# 3-oxoacyl-ACP synthase and a nanobody: what does each edit do?

The target is 3-oxoacyl-ACP synthase from *Bacillus*, in a sequence that may be one domain of it.

Target sequence: MIQEQTKIPRPILTQDAKERIENKLLISYLGEEEVLLTYYKDGYLYKNYITVADINPLNKTITCTDVVFHNQRMFKFGDVVEVE

Starting nanobody, numbered sequentially along the chain shown: QVQLQESGGGLVEAGGSLRLSCLGSGLTISTYVLGWFRQAPGKEREFVASIASSDSYPNYADSVKGRFTISRDNAKNTVYLQMSSLKPEDTAVYYCAGVSTSGRKVWGQGTQVTVSS

Structure prediction before any mutation:
Amino acid sequence: MIQEQTKIPRPILTQDAKERIENKLLISYLGEEEVLLTYYKDGYLYKNYITVADINPLNKTITCTDVVFHNQRMFKFGDVVEVE
Amino acid sequence: QVQLQESGGGLVEAGGSLRLSCLGSGLTISTYVLGWFRQAPGKEREFVASIASSDSYPNYADSVKGRFTISRDNAKNTVYLQMSSLKPEDTAVYYCAGVSTSGRKVWGQGTQVTVSS
């Protein structure tokens, strides 16, 4: 079976989902807990294991450390679709 | 100063119950995401439970689901952990902690829970 990559529109999240995501990110930041981050970029969803290293509430961004590659990456909160 | 202070720890028999309390001083807990973490000797600290600043989103570690309940009473500026069906493996120092949406972190000093078989 060939896995096709077709662009999707940006997912629309309920307010409840946004609050759940924010709480999980804050707990990752507080307790240095690894989480699986799902984010939207340019028509696709991506998943990375990360820990939250910093939160910038004015810019609505988070800085994460990638568990596999150990680099830091910044994400807009609005691009986060799920945290597990 | 800004503080979280745990209480209610102690020695309890397996199968028993305890209620931990965490009192906030110098902060308003209704603006924090609050949680409980625990650490047994020689082990890494682990997440136990959290509760959102709203009352809608408790979250639990798999090892405690169905046995522990986190709650808050904003009028008393206190968060609780009701523990039931306790097992010897629940023995640990339990820490209350919180984080605001601005990223301010606060940790308590811990309370010992010991579950005897």

Every structure here is a computed model, and every verdict on binding comes from a score calculated on the modelled interface, not from a measurement.

## 1. Y57D + G103R

The working design is, for now, the starting nanobody. Its Y57, in CDR2, hydrogen-bonds to the target's D16 and rests against it. Its G103, in CDR3, only grazes the target's Y29. What happens when the first becomes an acid and the second a long, basic side chain?

Result: predicted binding is about the same, and the working design stays as it was. D57 now sits against the target's R20 instead of D16, while R103 reaches Y29 and I55. The acid facing a basic residue may help offset the lost hydrogen bond, though the two edits cannot be separated.

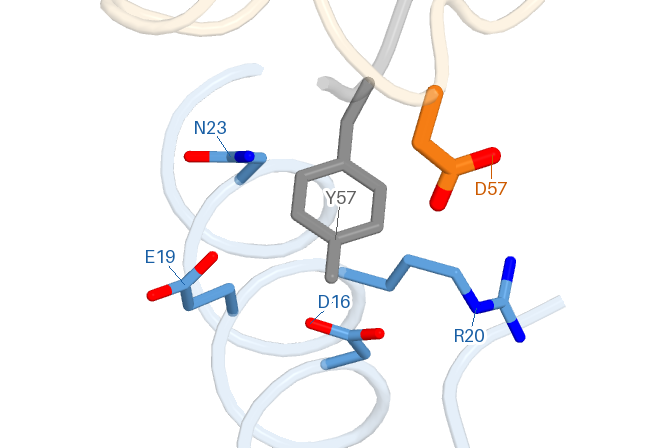
Close-up of Y57D, with the old side chain in gray, the new one in orange and the target's D16, E19, R20 and N23 in blue. In every panel, a dashed line is a polar contact in that particular model; the text follows the consensus of the predictions, so the two can differ.

## 2. V33Y + S102I

V33, in CDR1, lies against the target's I27, and S102, in CDR3, makes marginal contact with the target's P57. Can a large aromatic ring take the place of the small valine while isoleucine replaces the serine?

Result: this version is predicted to bind far worse, so neither edit is kept. The model finds no placement it can trust, which leaves no new contacts to read. Tyrosine is much bulkier than valine and may not fit against I27, but S102I changes at the same time and could share the blame.

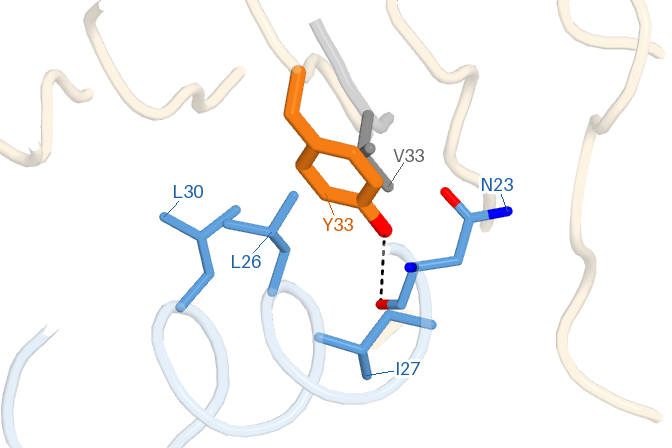
Close-up of V33Y, with the target's N23, L26, I27 and L30.

## 3. A52S

A52, in CDR2, is just within reach of the target's N23. The edit adds a single hydroxyl group. Is so small a change enough to matter?

Result: predicted binding is stronger, and S52 joins the working design. The new side chain lightly touches the target's E19 as well as N23. Both neighbours are polar, so a hydroxyl probably suits them better than alanine's methyl group. The contacts remain slight, which keeps this explanation tentative, but the edit was made alone and the gain belongs to it.

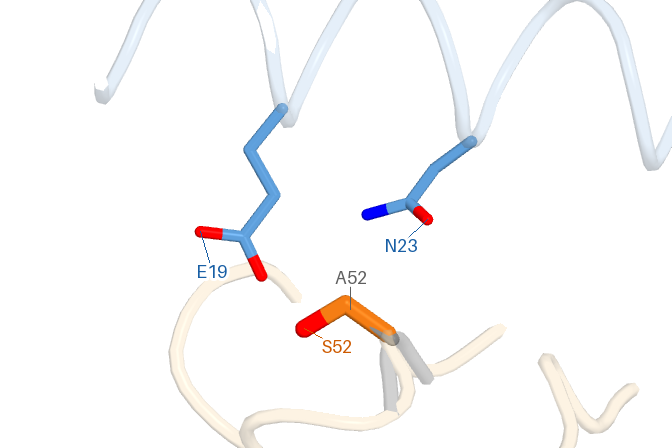
Close-up of A52S, with the target's E19 and N23.

## 4. V99I + T101R + S102F

Three CDR3 positions change together. V99 is buried against the target's L26, Y29 and L30. T101 brushes E22, I55 and P57, and S102 brushes P57. What do a slightly larger aliphatic, a basic chain and an aromatic ring do here?

Result: the trio is predicted to bind better, and all three edits are carried forward. I99 keeps the same three neighbours, R101 shifts to a faint contact with L26, and F102 now lies firmly against P57. The added nonpolar surface may be what helps, but nothing in this round shows which edit matters.

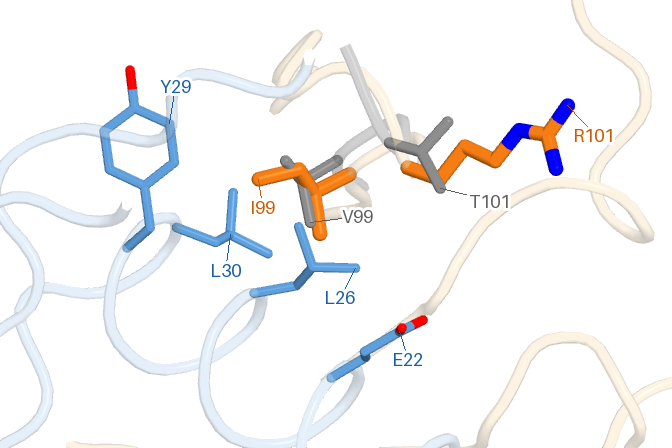
Close-up of V99I and T101R, with the target's E22, L26, Y29 and L30.

## 5. S54D + Y57D

In the working design, S54 in CDR2 hydrogen-bonds to the target's E19, and Y57 now rests on the target's R20. Both become aspartate. Does extra negative charge suit this patch?

Result: predicted binding is far weaker, and both edits are dropped. The model no longer settles on a dependable placement, so the new contacts are unknown. D54 would bring a negative charge towards E19, which is also negative, and repulsion is a plausible cause. The part played by Y57D remains open.

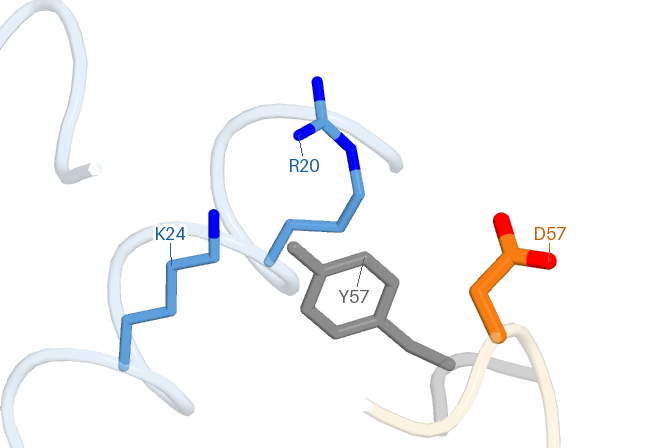
Close-up of Y57D, the variant laid onto the earlier design's pose, with the target's R20 and K24.

## 6. L34M + P58T

Neither L34, in CDR1, nor P58, in CDR2, has a steady contact with the target. Can edits away from the interface change the prediction at all?

Result: yes, this pair is predicted to bind better, and M34 and T58 enter the working design. Neither new side chain touches the target either, so the contacts do not explain the gain. An indirect effect on the nanobody's own shape is possible, but nothing here demonstrates it, or says which edit counts.

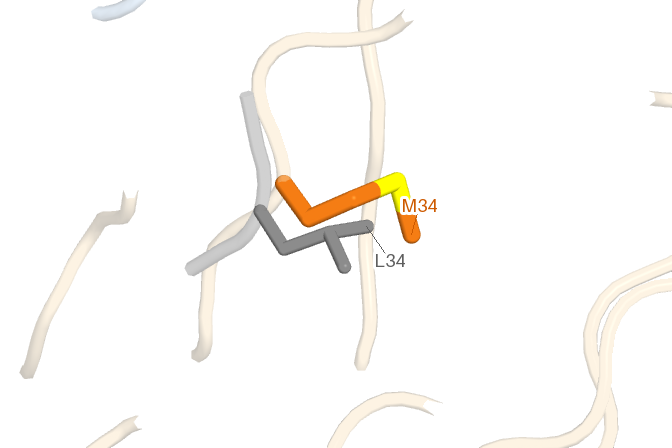
Close-up of L34M, where no target residue is close enough to be drawn.

## 7. S100G

S100, in CDR3, has only a glancing contact with the target's L26. What is lost if its side chain is removed?

Result: predicted binding is weaker, and S100 stays. G100 has no steady contact, and its neighbours change too: I99 no longer rests on the target's L30, and F102 comes away from P57, although V33 gains L26. Glycine is the most flexible residue, so the likeliest reading is that the loop holds its neighbours less firmly.

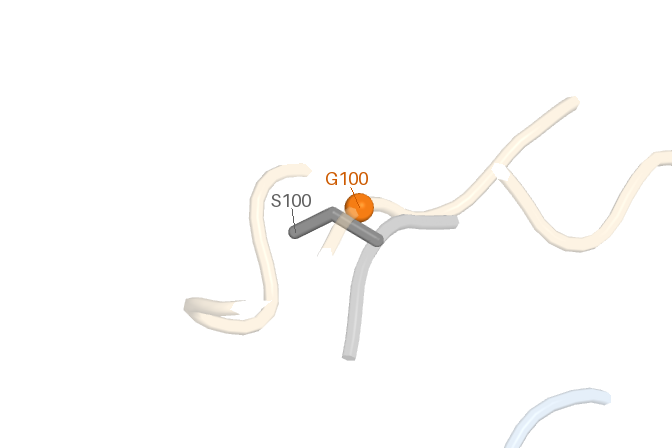
Close-up of S100G, where no target residue is close enough to be drawn.

## 8. S56G + G98S

S56, in CDR2, hydrogen-bonds to the target's E19. G98, in CDR3, skims the target's L30. One edit removes a hydroxyl and the other adds one. Do they balance?

Result: they do not, since the pair is predicted to bind far worse, and the working design is unchanged. G56 touches nothing, while S98 still only skims L30. Elsewhere, F47 loses both its packing on the target's E33 and its backbone hydrogen bond to it, and F37 leaves E33 for I27. New contacts from Y32 to P57 and V33 to L26 do not make up for this. Lost polar contacts with two acidic residues may be the cause, but the edits are not separated.

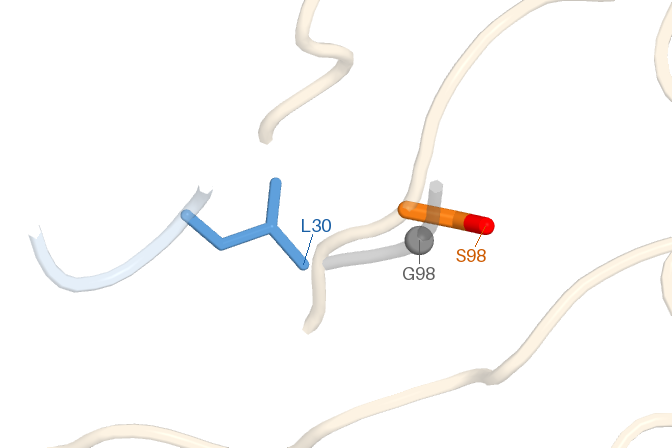
Close-up of G98S, the old binder laid onto the new pose, with the target's L30.

## 9. K105P

K105, in CDR3, hydrogen-bonds to the backbone of the target's Y29 and lies along Y29 and L30. Could proline hold the same place?

Result: predicted binding is far weaker, and K105 is kept. P105 still sits against Y29 and L30, but the hydrogen bond is gone, and F37 loses its contact with the target's E33. Proline's side chain cannot form hydrogen bonds, which probably accounts for much of the drop. With only one edit made, the effect is clearly tied to this position.

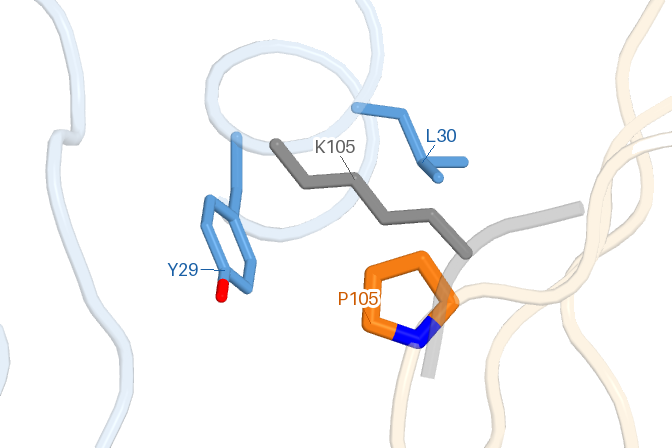
Close-up of K105P, with the target's Y29 and L30.

## 10. V33L + S52R + S54I

V33 rests on the target's I27, while S52 and S54 each hydrogen-bond to the target's E19. What if the first grows, the second becomes basic and the third becomes greasy?

Result: this combination is predicted to bind far worse, and none of it is carried forward. Again the model gives no placement worth trusting. Isoleucine's side chain cannot hydrogen-bond to E19 as S54 does, which is one likely cost. The share of each edit is unknown.

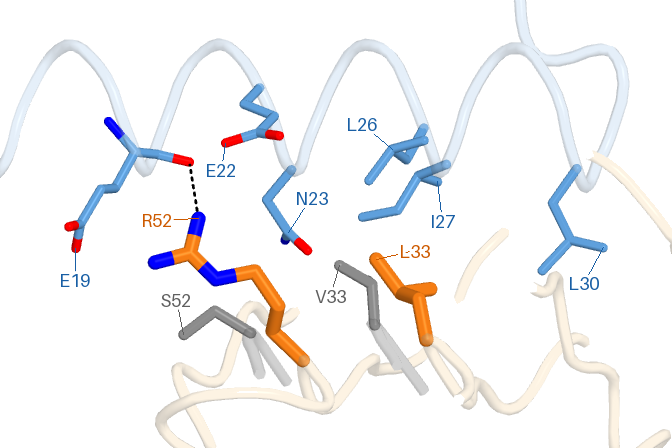
Close-up of V33L and S52R, with the target's E19, E22, N23, L26, I27 and L30.

## 11. F102R

F102 covers the target's P57. Does the position need an aromatic ring, or will a long, charged chain do?

Result: there is no real difference in predicted binding, so F102 remains in the working design. R102 makes only a light contact with P57. Since most of that packing can go without a penalty, it probably contributes little to the prediction by itself.

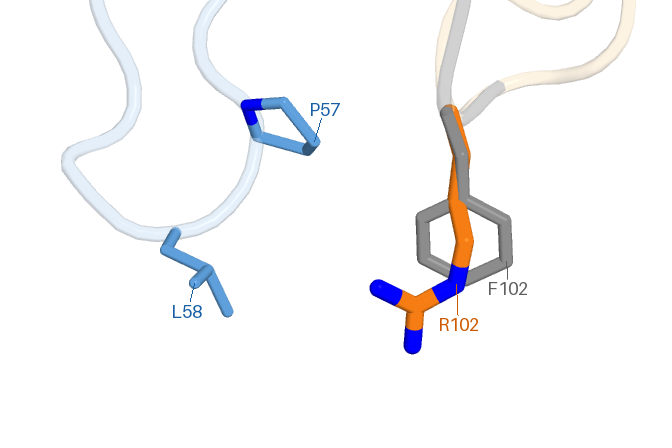
Close-up of F102R, with the target's P57 and L58.

## 12. S54K + S56K + Y57V

S54 and S56 both hydrogen-bond to the target's E19, and Y57 lies against R20 and N23. Would two positive charges near an acid improve matters, with valine alongside?

Result: predicted binding is weaker, and the three edits are set aside. K54 merely grazes E19, K56 touches nothing steadily, and V57 moves onto E19, leaving R20 and N23. Opposite charge looks attractive on paper, but here the lysines do not replace the lost hydrogen bonds, a likely part of the cost.

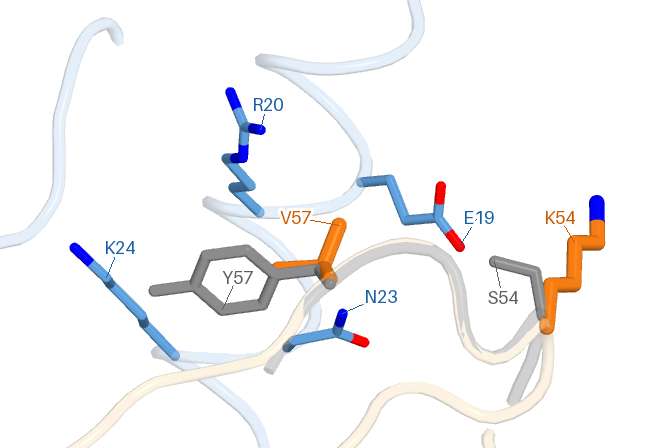
Close-up of Y57V and S54K, with the target's E19, R20, N23 and K24.

## 13. S56N + F102M

S56 hydrogen-bonds to the target's E19, and F102 packs against P57. Asparagine is also polar, and methionine is also nonpolar. Is keeping the general character enough?

Result: predicted binding holds level, and the working design does not change. N56 has only a faint contact with E19, while M102 still rests on P57. Keeping the polarity at each position may explain why so little is lost, though one edit could be masking the other.

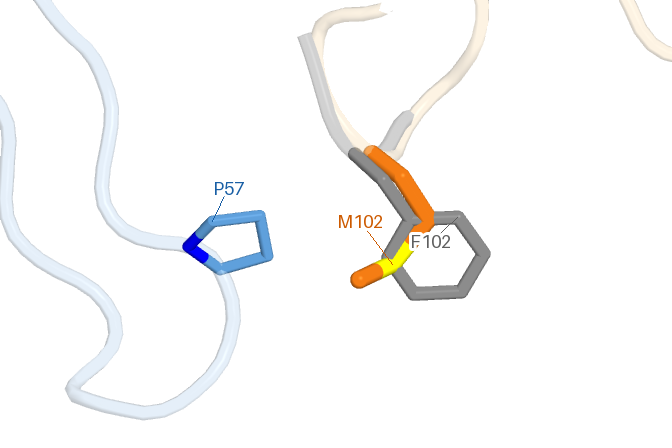
Close-up of F102M, with the target's P57.

## 14. G103L

G103 lightly touches the target's Y29. Can a nonpolar side chain find something useful to cover here?

Result: this edit leaves predicted binding essentially where it was, and G103 is retained. L103 does find partners, resting on the target's I55 and P57, but F102 gives up its own contact with P57. One nonpolar contact seems to be traded for another, which would fit the flat outcome.

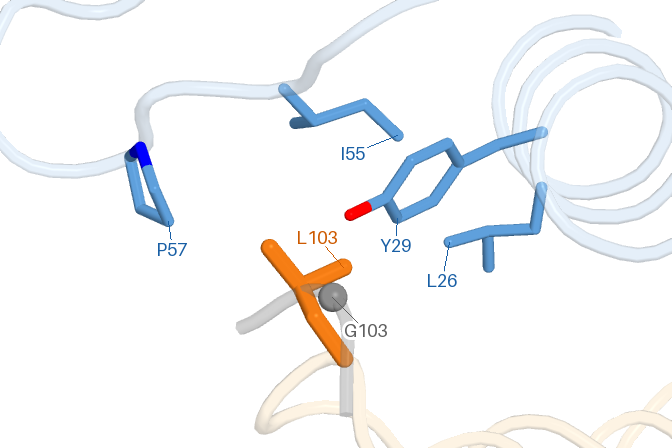
Close-up of G103L, with the target's L26, Y29, I55 and P57.

## 15. S53R + S54Q

S53, in CDR2, has no steady contact with the target, and its neighbour S54 hydrogen-bonds to E19. What can a long basic chain and a longer polar one reach?

Result: the pair is predicted to bind better, and R53 and Q54 join the working design. R53 forms a salt bridge with the target's E22. Q54 gives up the hydrogen bond but lies against E19, and V33 gains L26. The new pairing of opposite charges is the most likely source of the gain, although Q54 arrives with it.

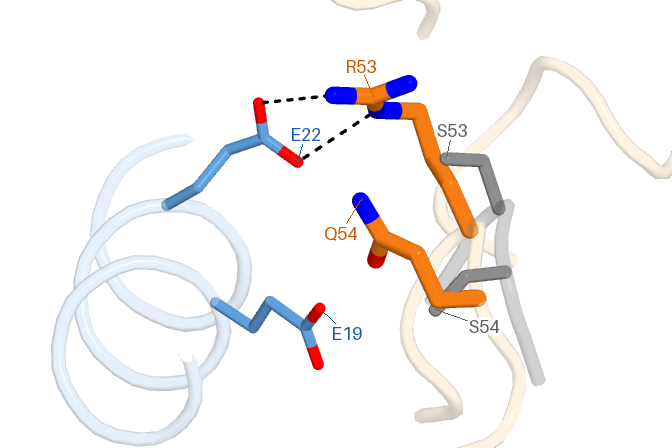
Close-up of S54Q and S53R, with the target's E19 and E22.

## 16. V33I + S56G + Y57D

V33 now rests on the target's N23, L26 and I27, S56 hydrogen-bonds to E19, and Y57 packs on R20 and N23. Can CDR2 lose two of its side chains' contacts if CDR1 offers slightly more bulk?

Result: predicted binding is far weaker, and all three edits are rejected. I33 keeps the same neighbours, but G56 and D57 have no steady contact. S50 also loses a hydrogen bond to N23, and Q54 comes off E19. The loss of polar and aromatic contacts across CDR2 probably matters most.

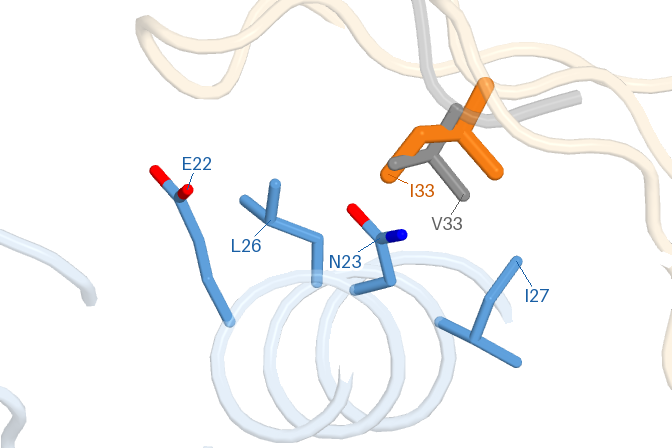
Close-up of V33I, with the target's E22, N23, L26 and I27.

## 17. R53N + Y57L

R53 holds its salt bridge with the target's E22, and Y57 lies on R20 and N23. Are a shorter polar chain and a nonpolar one adequate substitutes?

Result: this version is predicted to bind far worse, so R53 and Y57 stay. N53 touches nothing steadily, and L57 keeps only R20. V33 loses L26, S50 loses its hydrogen bond to N23 and Q54 leaves E19, while W107 gains G31. Asparagine carries no charge to pair with E22, a likely cost that cannot be separated from Y57L.

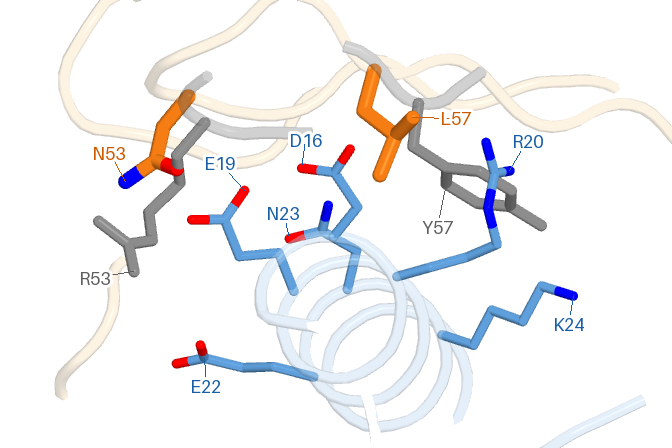
Close-up of Y57L and R53N, with the target's D16, E19, R20, E22, N23 and K24.

## 18. V33I + Q54S + F102G

V33 touches the target's N23, L26 and I27, Q54 rests on E19, and F102 covers P57. What follows from a larger CDR1 residue, a return to serine and a bare glycine?

Result: predicted binding is weaker, and the working design stands. On contacts alone this is surprising: I33 adds E22, S54 recovers a hydrogen bond to E19, and R101 gains a salt bridge with E22. Only G102 visibly loses, now just brushing P57. The contacts do not settle the cause.

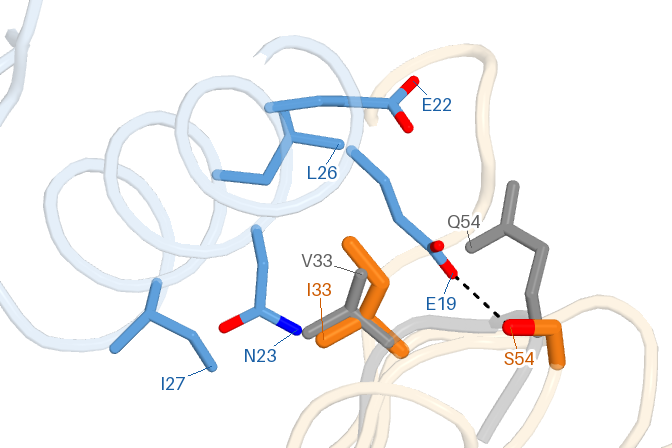
Close-up of V33I and Q54S, with the target's E19, E22, N23, L26 and I27.

## 19. F102L + G103W

F102 packs on the target's P57, and G103 barely meets Y29. Can a large aromatic ring at 103 take over the work, with leucine beside it?

Result: predicted binding is far weaker, and neither edit is kept. W103 does rest on the target's L26, I55 and P57, but L102 touches nothing steadily. V33 loses N23, Q54 loses E19 and I99 loses L30. Tryptophan's bulk may displace its neighbours, though F102L could contribute.

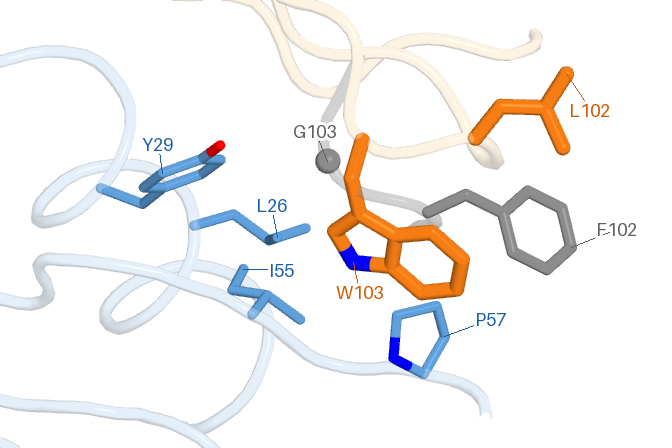
Close-up of G103W and F102L, with the target's L26, Y29, I55 and P57.

## The final design

The best design is the one left standing after round 15. It carries L34M, A52S, S53R, S54Q, P58T, V99I, T101R and S102F, and is predicted to bind far better than the starting nanobody.

Final sequence: QVQLQESGGGLVEAGGSLRLSCLGSGLTISTYVMGWFRQAPGKEREFVASISRQDSYTNYADSVKGRFTISRDNAKNTVYLQMSSLKPEDTAVYYCAGISRFGRKVWGQGTQVTVSS

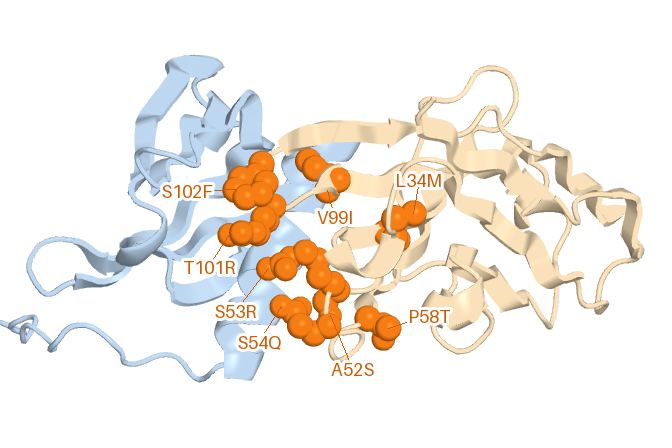
The whole final complex, with the target in pale blue, the binder in pale orange and the side chains that differ from the start as orange spheres.

## What this target wants from a binder

The modelled site is mostly helical, with a greasy stretch (L26, I27, Y29, L30) beside a polar, largely acidic one (E19, E22, N23), and the predictions favor a binder that matches both.

For the greasy stretch, they favor compact nonpolar side chains at binder positions 33 and 99. Valine is the safest choice at 33: tyrosine, leucine and isoleucine all appear in weaker designs, though never alone. Isoleucine at 99 belongs to a successful trio. K105 is the clearest single requirement, because losing its hydrogen bond to the backbone of Y29 goes with a large predicted drop.

For the acidic stretch, they favor polar or basic side chains in CDR2. Serine at 52 helps by itself, and arginine at 53, paired with E22, helps alongside glutamine at 54. At 54, aspartate and isoleucine appear only in much weaker combinations. Serine at 56 is worth keeping: asparagine is tolerated in one pair, while glycine and lysine occur only in losing sets. Tyrosine at 57 is also the safer choice, since aspartate is neutral in one early pair but sits in much weaker combinations later, as does leucine, and valine is in a weaker one.

At the CDR3 tip, S100 should stay, as glycine alone weakens the prediction. Position 102 is more forgiving: arginine alone changes little. At 103, leucine alone is neutral, but tryptophan comes with a large loss in its pair.

What to avoid, then, is acid facing E19, bulk at 33, and new contacts bought by disturbing old ones. A longer list of contacts does not guarantee a better prediction, and the gain from L34M + P58T is a reminder that some improvements have no visible contact behind them.